Nanobody design against a DUF2922 domain-containing protein

The target is a small DUF2922 domain-containing protein from Vagococcus salmoninarum, and the sequence used here may represent just one domain of it. The binder is a nanobody (VHH) of 125 residues.

Target sequence: MGTYSYKIIAMLTDGQEVSFNLESNEEIEEVTEFYRKQLAEGALSVVGSSECFVFPTDKIINLAIRNINSCRRRWGC

Starting nanobody: QVQLVESGGGSVQAGGSLRLSCAASGSISSIYIIGWFRQAPGKEREGVAALRPSDGRTYYADSVKGRFTVSLDNAKNTVYLQMNSLKPEDTALYYCAAERLIRVSPIPSDEIDYWGQGTQVTVSA

Predicted complex (target, then binder):
Amino acid sequence: MGTYSYKIIAMLTDGQEVSFNLESNEEIEEVTEFYRKQLAEGALSVVGSSECFVFPTDKIINLAIRNINSCRRRWGC
Amino acid sequence: QVQLVESGGGSVQAGGSLRLSCAASGSISSIYIIGWFRQAPGKEREGVAALRPSDGRTYYADSVKGRFTVSLDNAKNTVYLQMNSLKPEDTALYYCAAERLIRVSPIPSDEIDYWGQGTQVTVSA
């Protein structure tokens, strides 16, 4: 069961934006290091239960990681 | 893609109960959060209750906490909103809504990827 909810946002070289949600027990520093290592290995992999996306690092302008635990305003909480 | 179809709306006296249903179809495994919004005349649409299918965690607006319960029937891919102790101020058009786990542009400003058509709930004094 994750302690933190994160939103990962990738800005792509073609102007598209990809965002995905991650539940994790890790603090933001550890999550950041995980993605830094992934990018250093050549691609960002986003794996869901029914779909998977793989983005080569050279197609990514930047990656933002945002903690959203306290910010679910659109759902009333 | 995902389709959301609500049912179960109607009229009831204050203190009564109703259960709304939201049948989900399509690529439902792509859903991160699914739940309910409502909109009363002249008011902005507001979140009511939500459920995260991956672990069953639920979220409620303060105004409905203790009276409404959101639940999921995995076998039927149907989300329910059990509304108890209804008040006239609960009168609204209720929408089923869902947020995707993974999004590619364009990303809606409210970050809700799928909306149902809405079902009317009317609570008379």

The site includes a target strand running from G15 to E23, along with the strand residues S5, K7, V46, V47, F53 and F55. Loops contribute D14, G48, S49 and a C-terminal stretch containing R73, R74 and W75.

Every structure described here, like every gain, loss or neutral effect, is a computational estimate rather than a measurement. Residues are numbered sequentially along each chain, without an antibody numbering scheme. Mutations are always in the nanobody, and each candidate is built from and compared with the best design so far, called the current lead. The first lead is the starting nanobody, which has no reliably modelled position on the target.

1. The first candidate carries Y32F/L101F/R103E, removing a hydroxyl in CDR1 while adding an aromatic ring and reversing a charge in CDR3. With the lead's position uncertain, the old residues have no assignable contacts. The candidate ranks lower and is dropped. Its own placement is just as uncertain, so the structures offer no explanation.

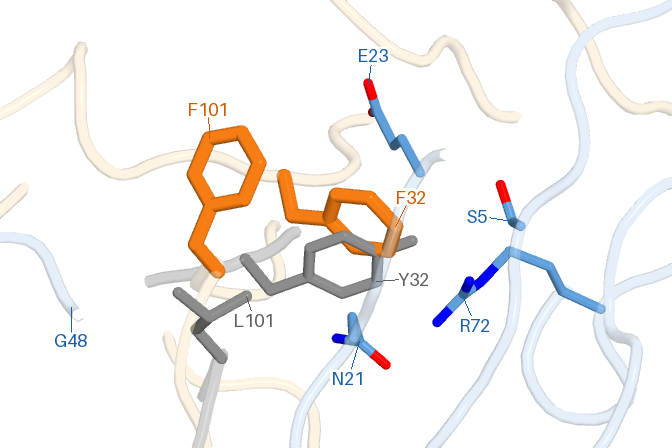
Y32F and L101F with target S5, N21, E23, G48 and R72; in the close-ups, old side chains are gray, new ones orange and target residues blue. Only one of the repeated predictions is pictured each time, with dashes for its possible hydrogen bonds; the discussion ignores those that don't recur across predictions.

2. A98P/S105R changes two CDR3 residues, neither of which has a known partner on the target. The pair underperforms in silico, and no dependable complex emerges. Proline restricts the backbone and arginine adds bulk and charge, but there is no telling which matters here.

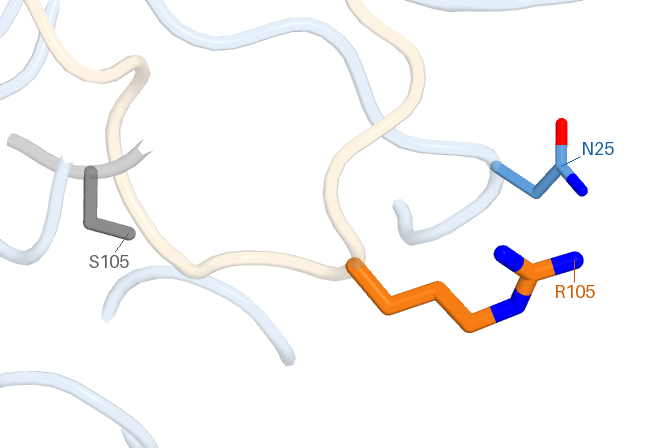
S105R with target N25, the old binder superposed on the new pose.

3. S29G/I34L/I107V alters two positions in CDR1 and one in CDR3, again with no established contacts. The set is predicted to be harmless, ranking about level with the current lead, which is kept. The candidate does settle onto the target: its G29 backbone hydrogen-bonds to target S49, while L34 grazes target W75 and V107 grazes target E17. Such light contacts may be too little to give an advantage.

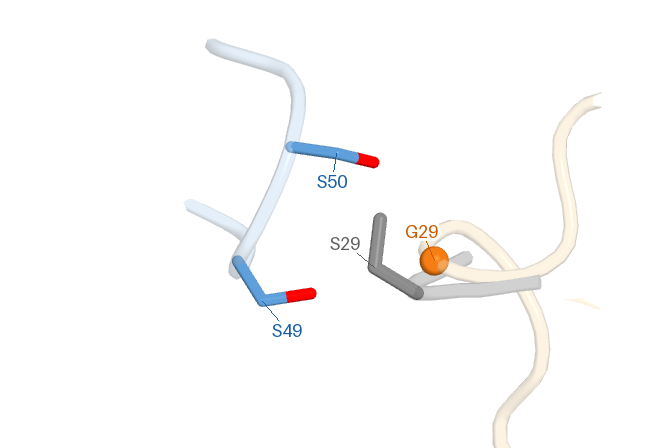
S29G with target S49 and S50.

4. L101I/I112E moves a side-chain branch closer to the CDR3 backbone and replaces a hydrophobic residue with an acid. Neither old residue can yet be placed against the target. These mutations are predicted to diminish binding and are discarded. The model remains too uncertain to show why.

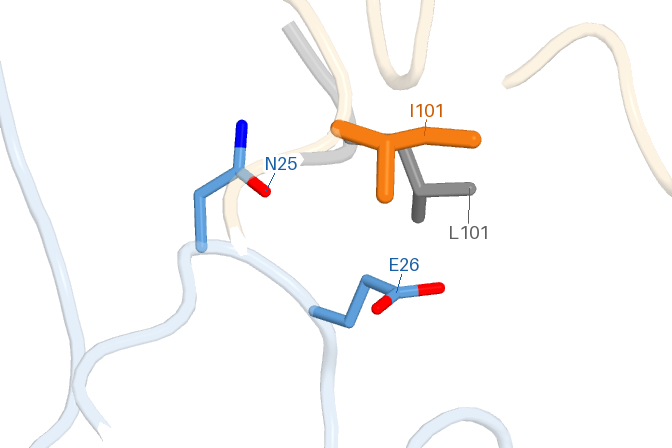
L101I with target N25 and E26, the old binder superposed on the new pose.

5. R100A/V104I removes a long, positive side chain from CDR3 and slightly enlarges a hydrophobic one, at positions with no defined contacts. This candidate outperforms the starting nanobody in silico and becomes the current lead. The complex is now well defined, with the backbone of A100 hydrogen-bonded to target N21 and I104 resting against target Q16, V18 and F53. Alanine may let the loop approach the target strand, while isoleucine may cover the hydrophobic patch better than valine. Their contributions cannot be separated.

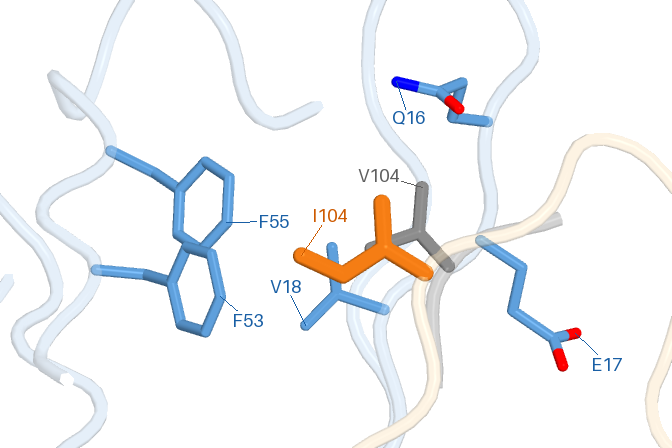
V104I with target Q16, E17, V18, F53 and F55.

6. Next comes Y32K/G35N/P106I. In CDR1 of the lead, Y32 lies against target N21 and hydrogen-bonds to target E23, and G35 lightly touches target W75. In CDR3, P106 brushes target G15 and Q16. The combination is predicted to destabilize the complex severely, and the nanobody loses its defined position. Although lysine could in principle pair with E23, it lacks the flat ring of tyrosine, and asparagine may crowd W75. Any of the three mutations could be responsible.

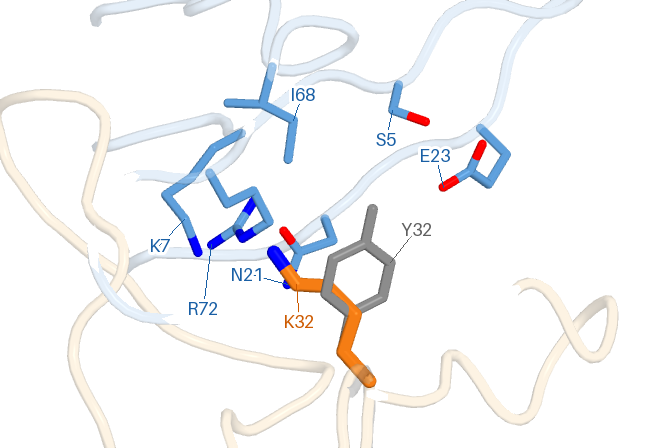
Y32K with target S5, K7, N21, E23 and R72, the variant superposed on the earlier design's pose.

7. Y59R/P106R introduces two arginines. Y59, in CDR2, has no persistent contact, and P106 only skims target G15 and Q16. The pair is predicted to boost binding and is carried forward. R106 hydrogen-bonds to the backbone of target D14 and lies along target Q16. Elsewhere, nanobody E99 gains packing against target W75, and nanobody E111 gains a hydrogen bond to the backbone of target R73. R59 sits near target R72, a pairing of like charges, so the longer reach of R106 is the more plausible source of the gain, though it is not tested alone.

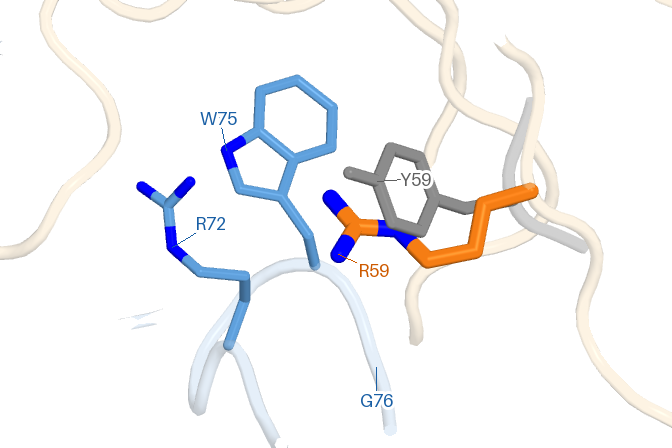
Y59R with target R72, W75 and G76.

8. S105G/S109N changes two CDR3 serines. S105 pairs backbone to backbone with target E17, and S109 also makes a backbone hydrogen bond to that residue. The candidate ranks far lower, with no reliable placement left. Backbone bonds do not call for a particular side chain, but they do depend on loop shape. Glycine may make this segment too flexible, or asparagine may favor a different turn.

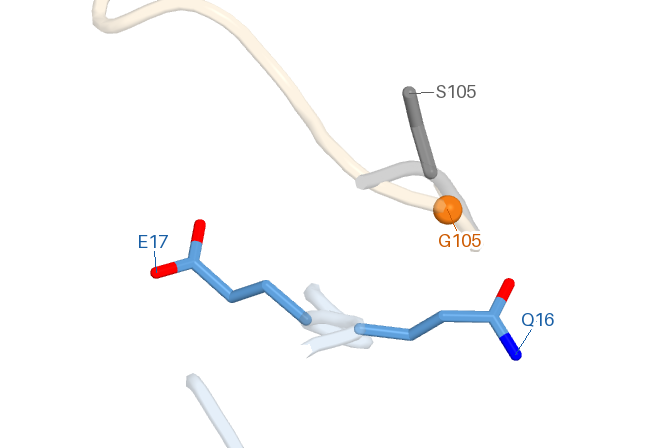
S105G with target Q16 and E17.

9. In the lead for Y32I/A50S/R59H, Y32 contacts target N21 and E23, A50 in CDR2 sits against target W75, and R59 is near target R72. The mutations are predicted to be harmful and are not kept. The nanobody shifts: I32 only grazes N21, S50 still meets W75, and H59 rests on target C77. Nanobody L101 gains contact with target G48, and I102 with target V18 and F55. However, nanobody S29 loses its hydrogen bond to target S49, and R52 loses both its hydrogen bond to target S5 and its salt bridge with E23. The lost polar contacts seem to outweigh the new packing and the removal of the like-charge pair.

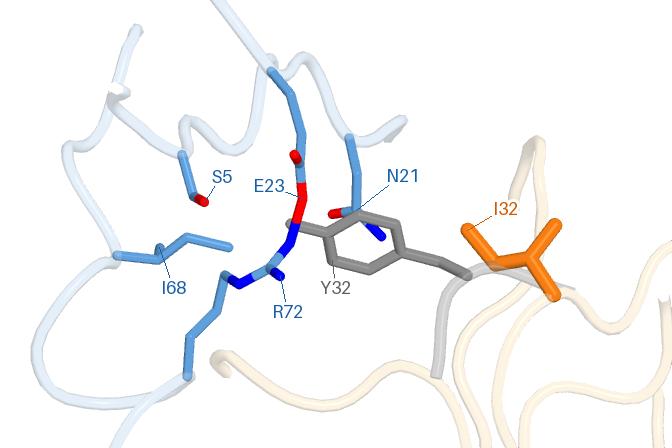
Y32I with target S5, N21, E23, I68 and R72.

10. A50Y/E99W puts large aromatic residues at two positions that touch target W75. A50 simply packs against it, whereas E99 also hydrogen-bonds to it and forms salt bridges with target K7 and R72. A large drop in binding is predicted, and the model no longer settles on a position. Tryptophan cannot replace those charge pairs, and either new ring may take up space that W75 needs.

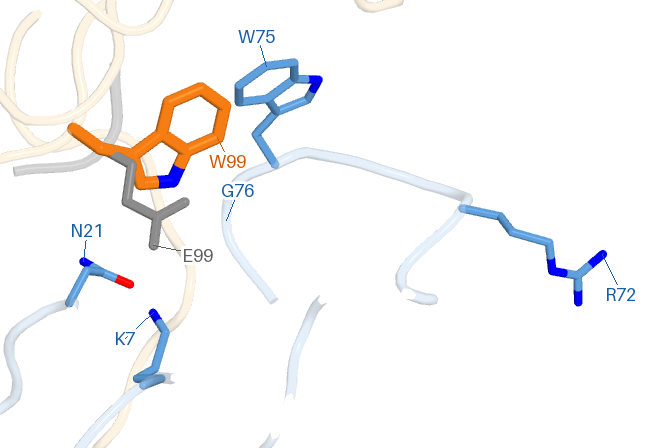
E99W with target K7, N21, R72, W75 and G76.

11. G35F/I112S adds bulk in CDR1 and removes it in CDR3. G35 is at the edge of contact with target W75, and I112 packs against target R74 and W75. The candidate underperforms badly in silico and yields no trustworthy interface. Phenylalanine may fill the space occupied by the target tryptophan, while serine would strip away part of its hydrophobic surroundings.

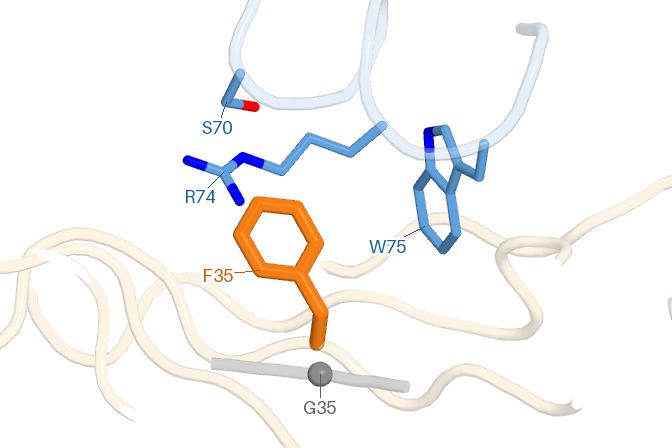
G35F with target S70, R74 and W75.

12. I104F/E111D keeps the general chemical character of two CDR3 residues. I104 covers target Q16, V18 and F53, while E111 lies against target R74 and hydrogen-bonds to the backbone of R73 and R74. The pair is predicted to destabilize the complex greatly, leaving the nanobody without a clear placement. Geometry is a likely cause, since phenylalanine may be too large for the patch and aspartate too short to reach the target backbone.

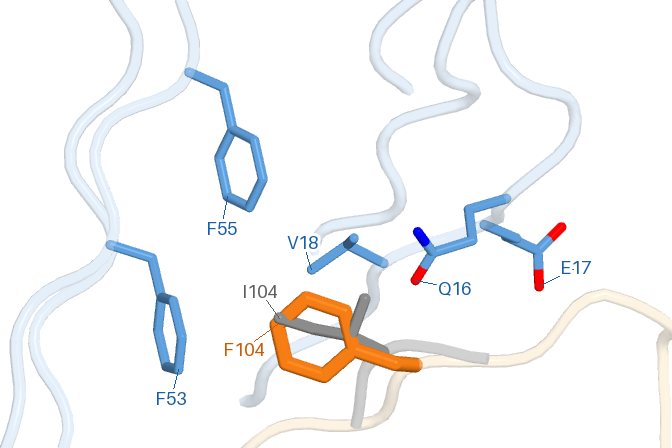
I104F with target Q16, E17, V18, F53 and F55.

13. Y32F/D110E removes one hydroxyl and lengthens one acid. Y32 rests on target N21 and hydrogen-bonds to target E23, and D110 in CDR3 holds target R74 through a salt bridge and a backbone hydrogen bond. This candidate ranks lower than the current lead. F32 keeps the packing on N21 but cannot make the bond to E23. E110 has no lasting contact, and neighboring E111 loses its bond to the backbone of target R73. Both the hydroxyl and the exact length of the acid may matter.

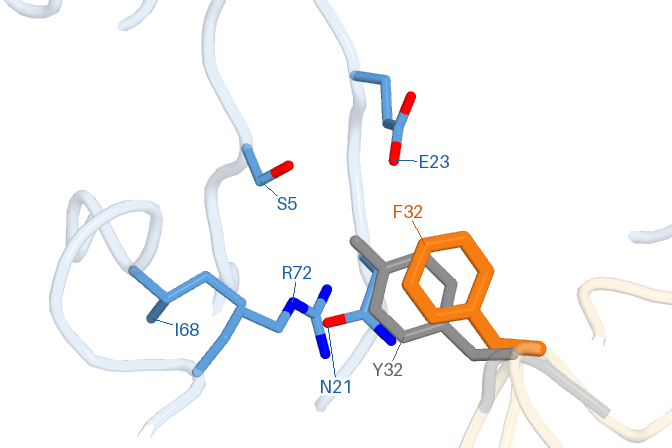
Y32F with target S5, N21, E23, I68 and R72.

14. A97L/I104L places leucine at two CDR3 positions. A97 touches target W75, and I104 sits on target Q16, V18 and F53. The mutations are predicted to be very harmful, and no dependable interface remains. Leucine at 97 may crowd W75. At 104 it matches isoleucine in size but branches farther from the backbone, which could spoil the fit or weaken the loop's preference for an extended shape.

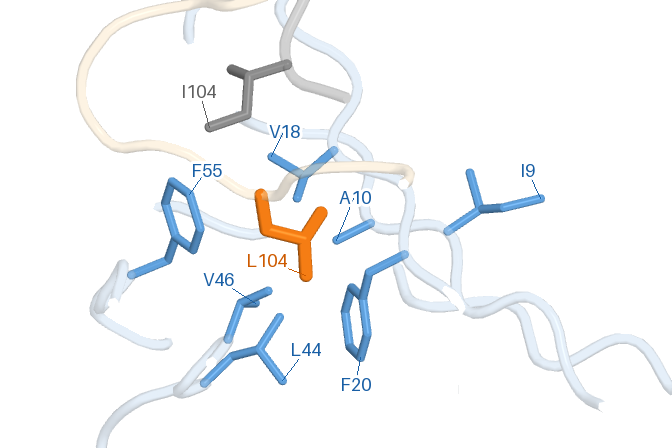
I104L with target V18, F20, L44, V46 and F55, the variant superposed on the earlier design's pose.

15. P53T/L101W/I107V changes one residue in CDR2 and two in CDR3. P53 and I107 make no consistent contact, and L101 hydrogen-bonds to target N21 through the backbone. The set is predicted to boost binding substantially, and it becomes the current lead. W101 keeps the backbone bonds and lays its ring against target N21 and E23. Nanobody S54 gains a hydrogen bond to E23, and I102 gains packing on target F20, although the backbone-mediated bonds from D110 to target R74 and from E111 to target R73 disappear. The tryptophan's broad surface is the most direct explanation. T53 and V107 stay clear of the target, but could help indirectly, for example if removing proline lets S54 reposition.

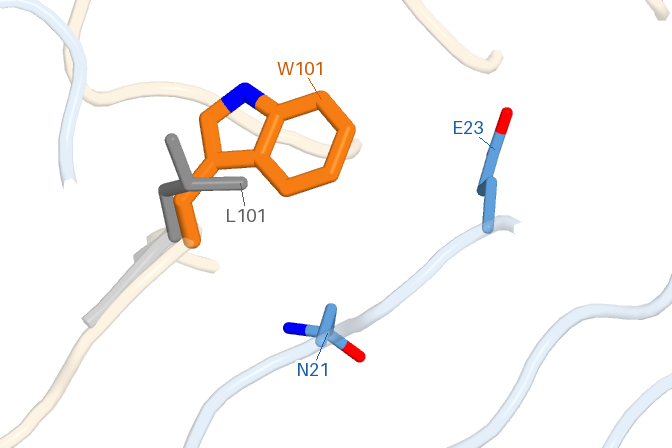
L101W with target N21 and E23.

16. A100H/S105M enlarges two small CDR3 residues whose backbones hydrogen-bond to the target strand, A100 at N21 and S105 at E17. The candidate ranks far below the current lead, and its position becomes uncertain. Larger side chains may prevent the loop from lying close to the strand. That reading agrees with the earlier gain when R100 is replaced by alanine, though neither position is isolated.

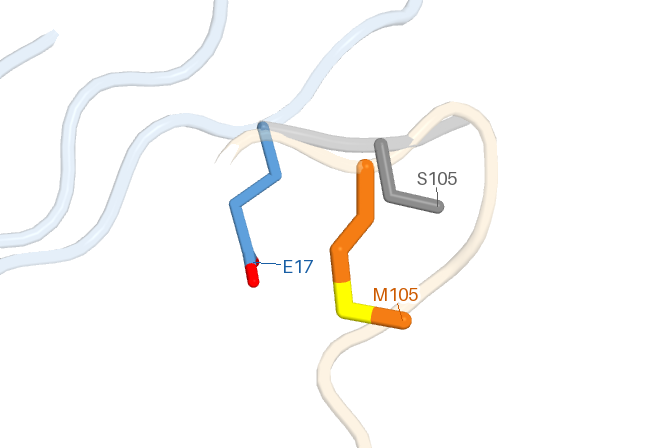
S105M with target E17.

17. Y32M/I33T changes adjacent CDR1 residues. Y32 packs against target N21 and E23 and hydrogen-bonds to E23, while I33 packs against target W75. The pair is predicted to diminish binding sharply and is dropped. M32 retains contact only with N21, and T33 still touches W75 with a smaller, more polar side chain. Hydrogen bonds from nanobody R52 to target S5 and from S54 to E23 also vanish, suggesting that these CDR1 residues help hold CDR2 in place.

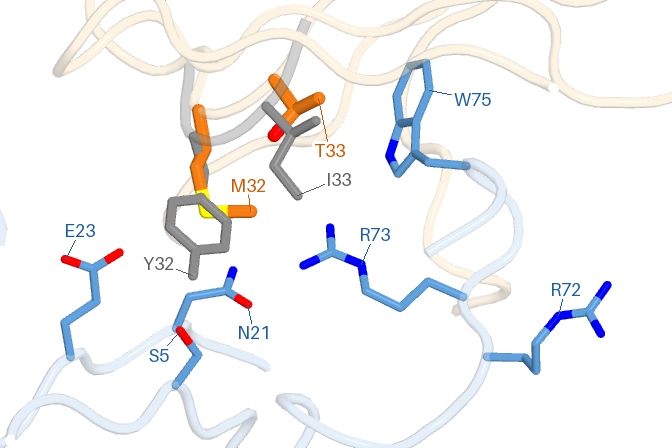
Y32M and I33T with target S5, N21, E23, R72, R73 and W75.

The best design overall is candidate 15, which carries P53T/Y59R/R100A/L101W/V104I/P106R/I107V. It ranks far higher than the starting nanobody, and its interface is predicted with confidence.

Final nanobody: QVQLVESGGGSVQAGGSLRLSCAASGSISSIYIIGWFRQAPGKEREGVAALRTSDGRTRYADSVKGRFTVSLDNAKNTVYLQMNSLKPEDTALYYCAAEAWIRISRVPSDEIDYWGQGTQVTVSA

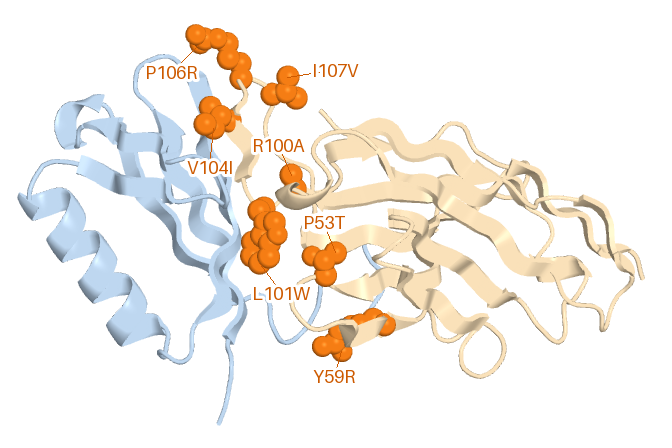
The whole final complex, with the target pale blue, the binder pale orange and side chains that differ from the start as orange spheres.

The predictions favor a binder whose CDR3 runs alongside the target strand, with nanobody W101, R103 and S105 pairing through their backbones with target N21, S19 and E17. The preferred side chains are small at 100 and 105, a broad aromatic ring at 101, and isoleucine at 102 and 104 to cover the hydrophobic patch of target V18, F20, V46 and F53. Arginine at 106 reaches the backbone of target D14, and serine at 109 goes with a further backbone bond to E17.

Target W75 appears to need a close-fitting hydrophobic pocket, formed by nanobody I33, I112 and framework F37, with small residues at 35, 50 and 97 leaving it room. Around it, the models favor acids of the right length: E99 for target K7, D110 for target R74 and E111 for target R73. Target E23 is served by the tyrosine hydroxyl at nanobody position 32, the positive charge of R52 and the hydroxyl of S54.

The predictions argue against crowding W75, replacing Y32, reshaping I104, altering the length of the CDR3 acids, or making the strand-pairing segment bulkier at its small positions or more flexible. Since every candidate combines mutations, these preferences for individual positions remain inferences.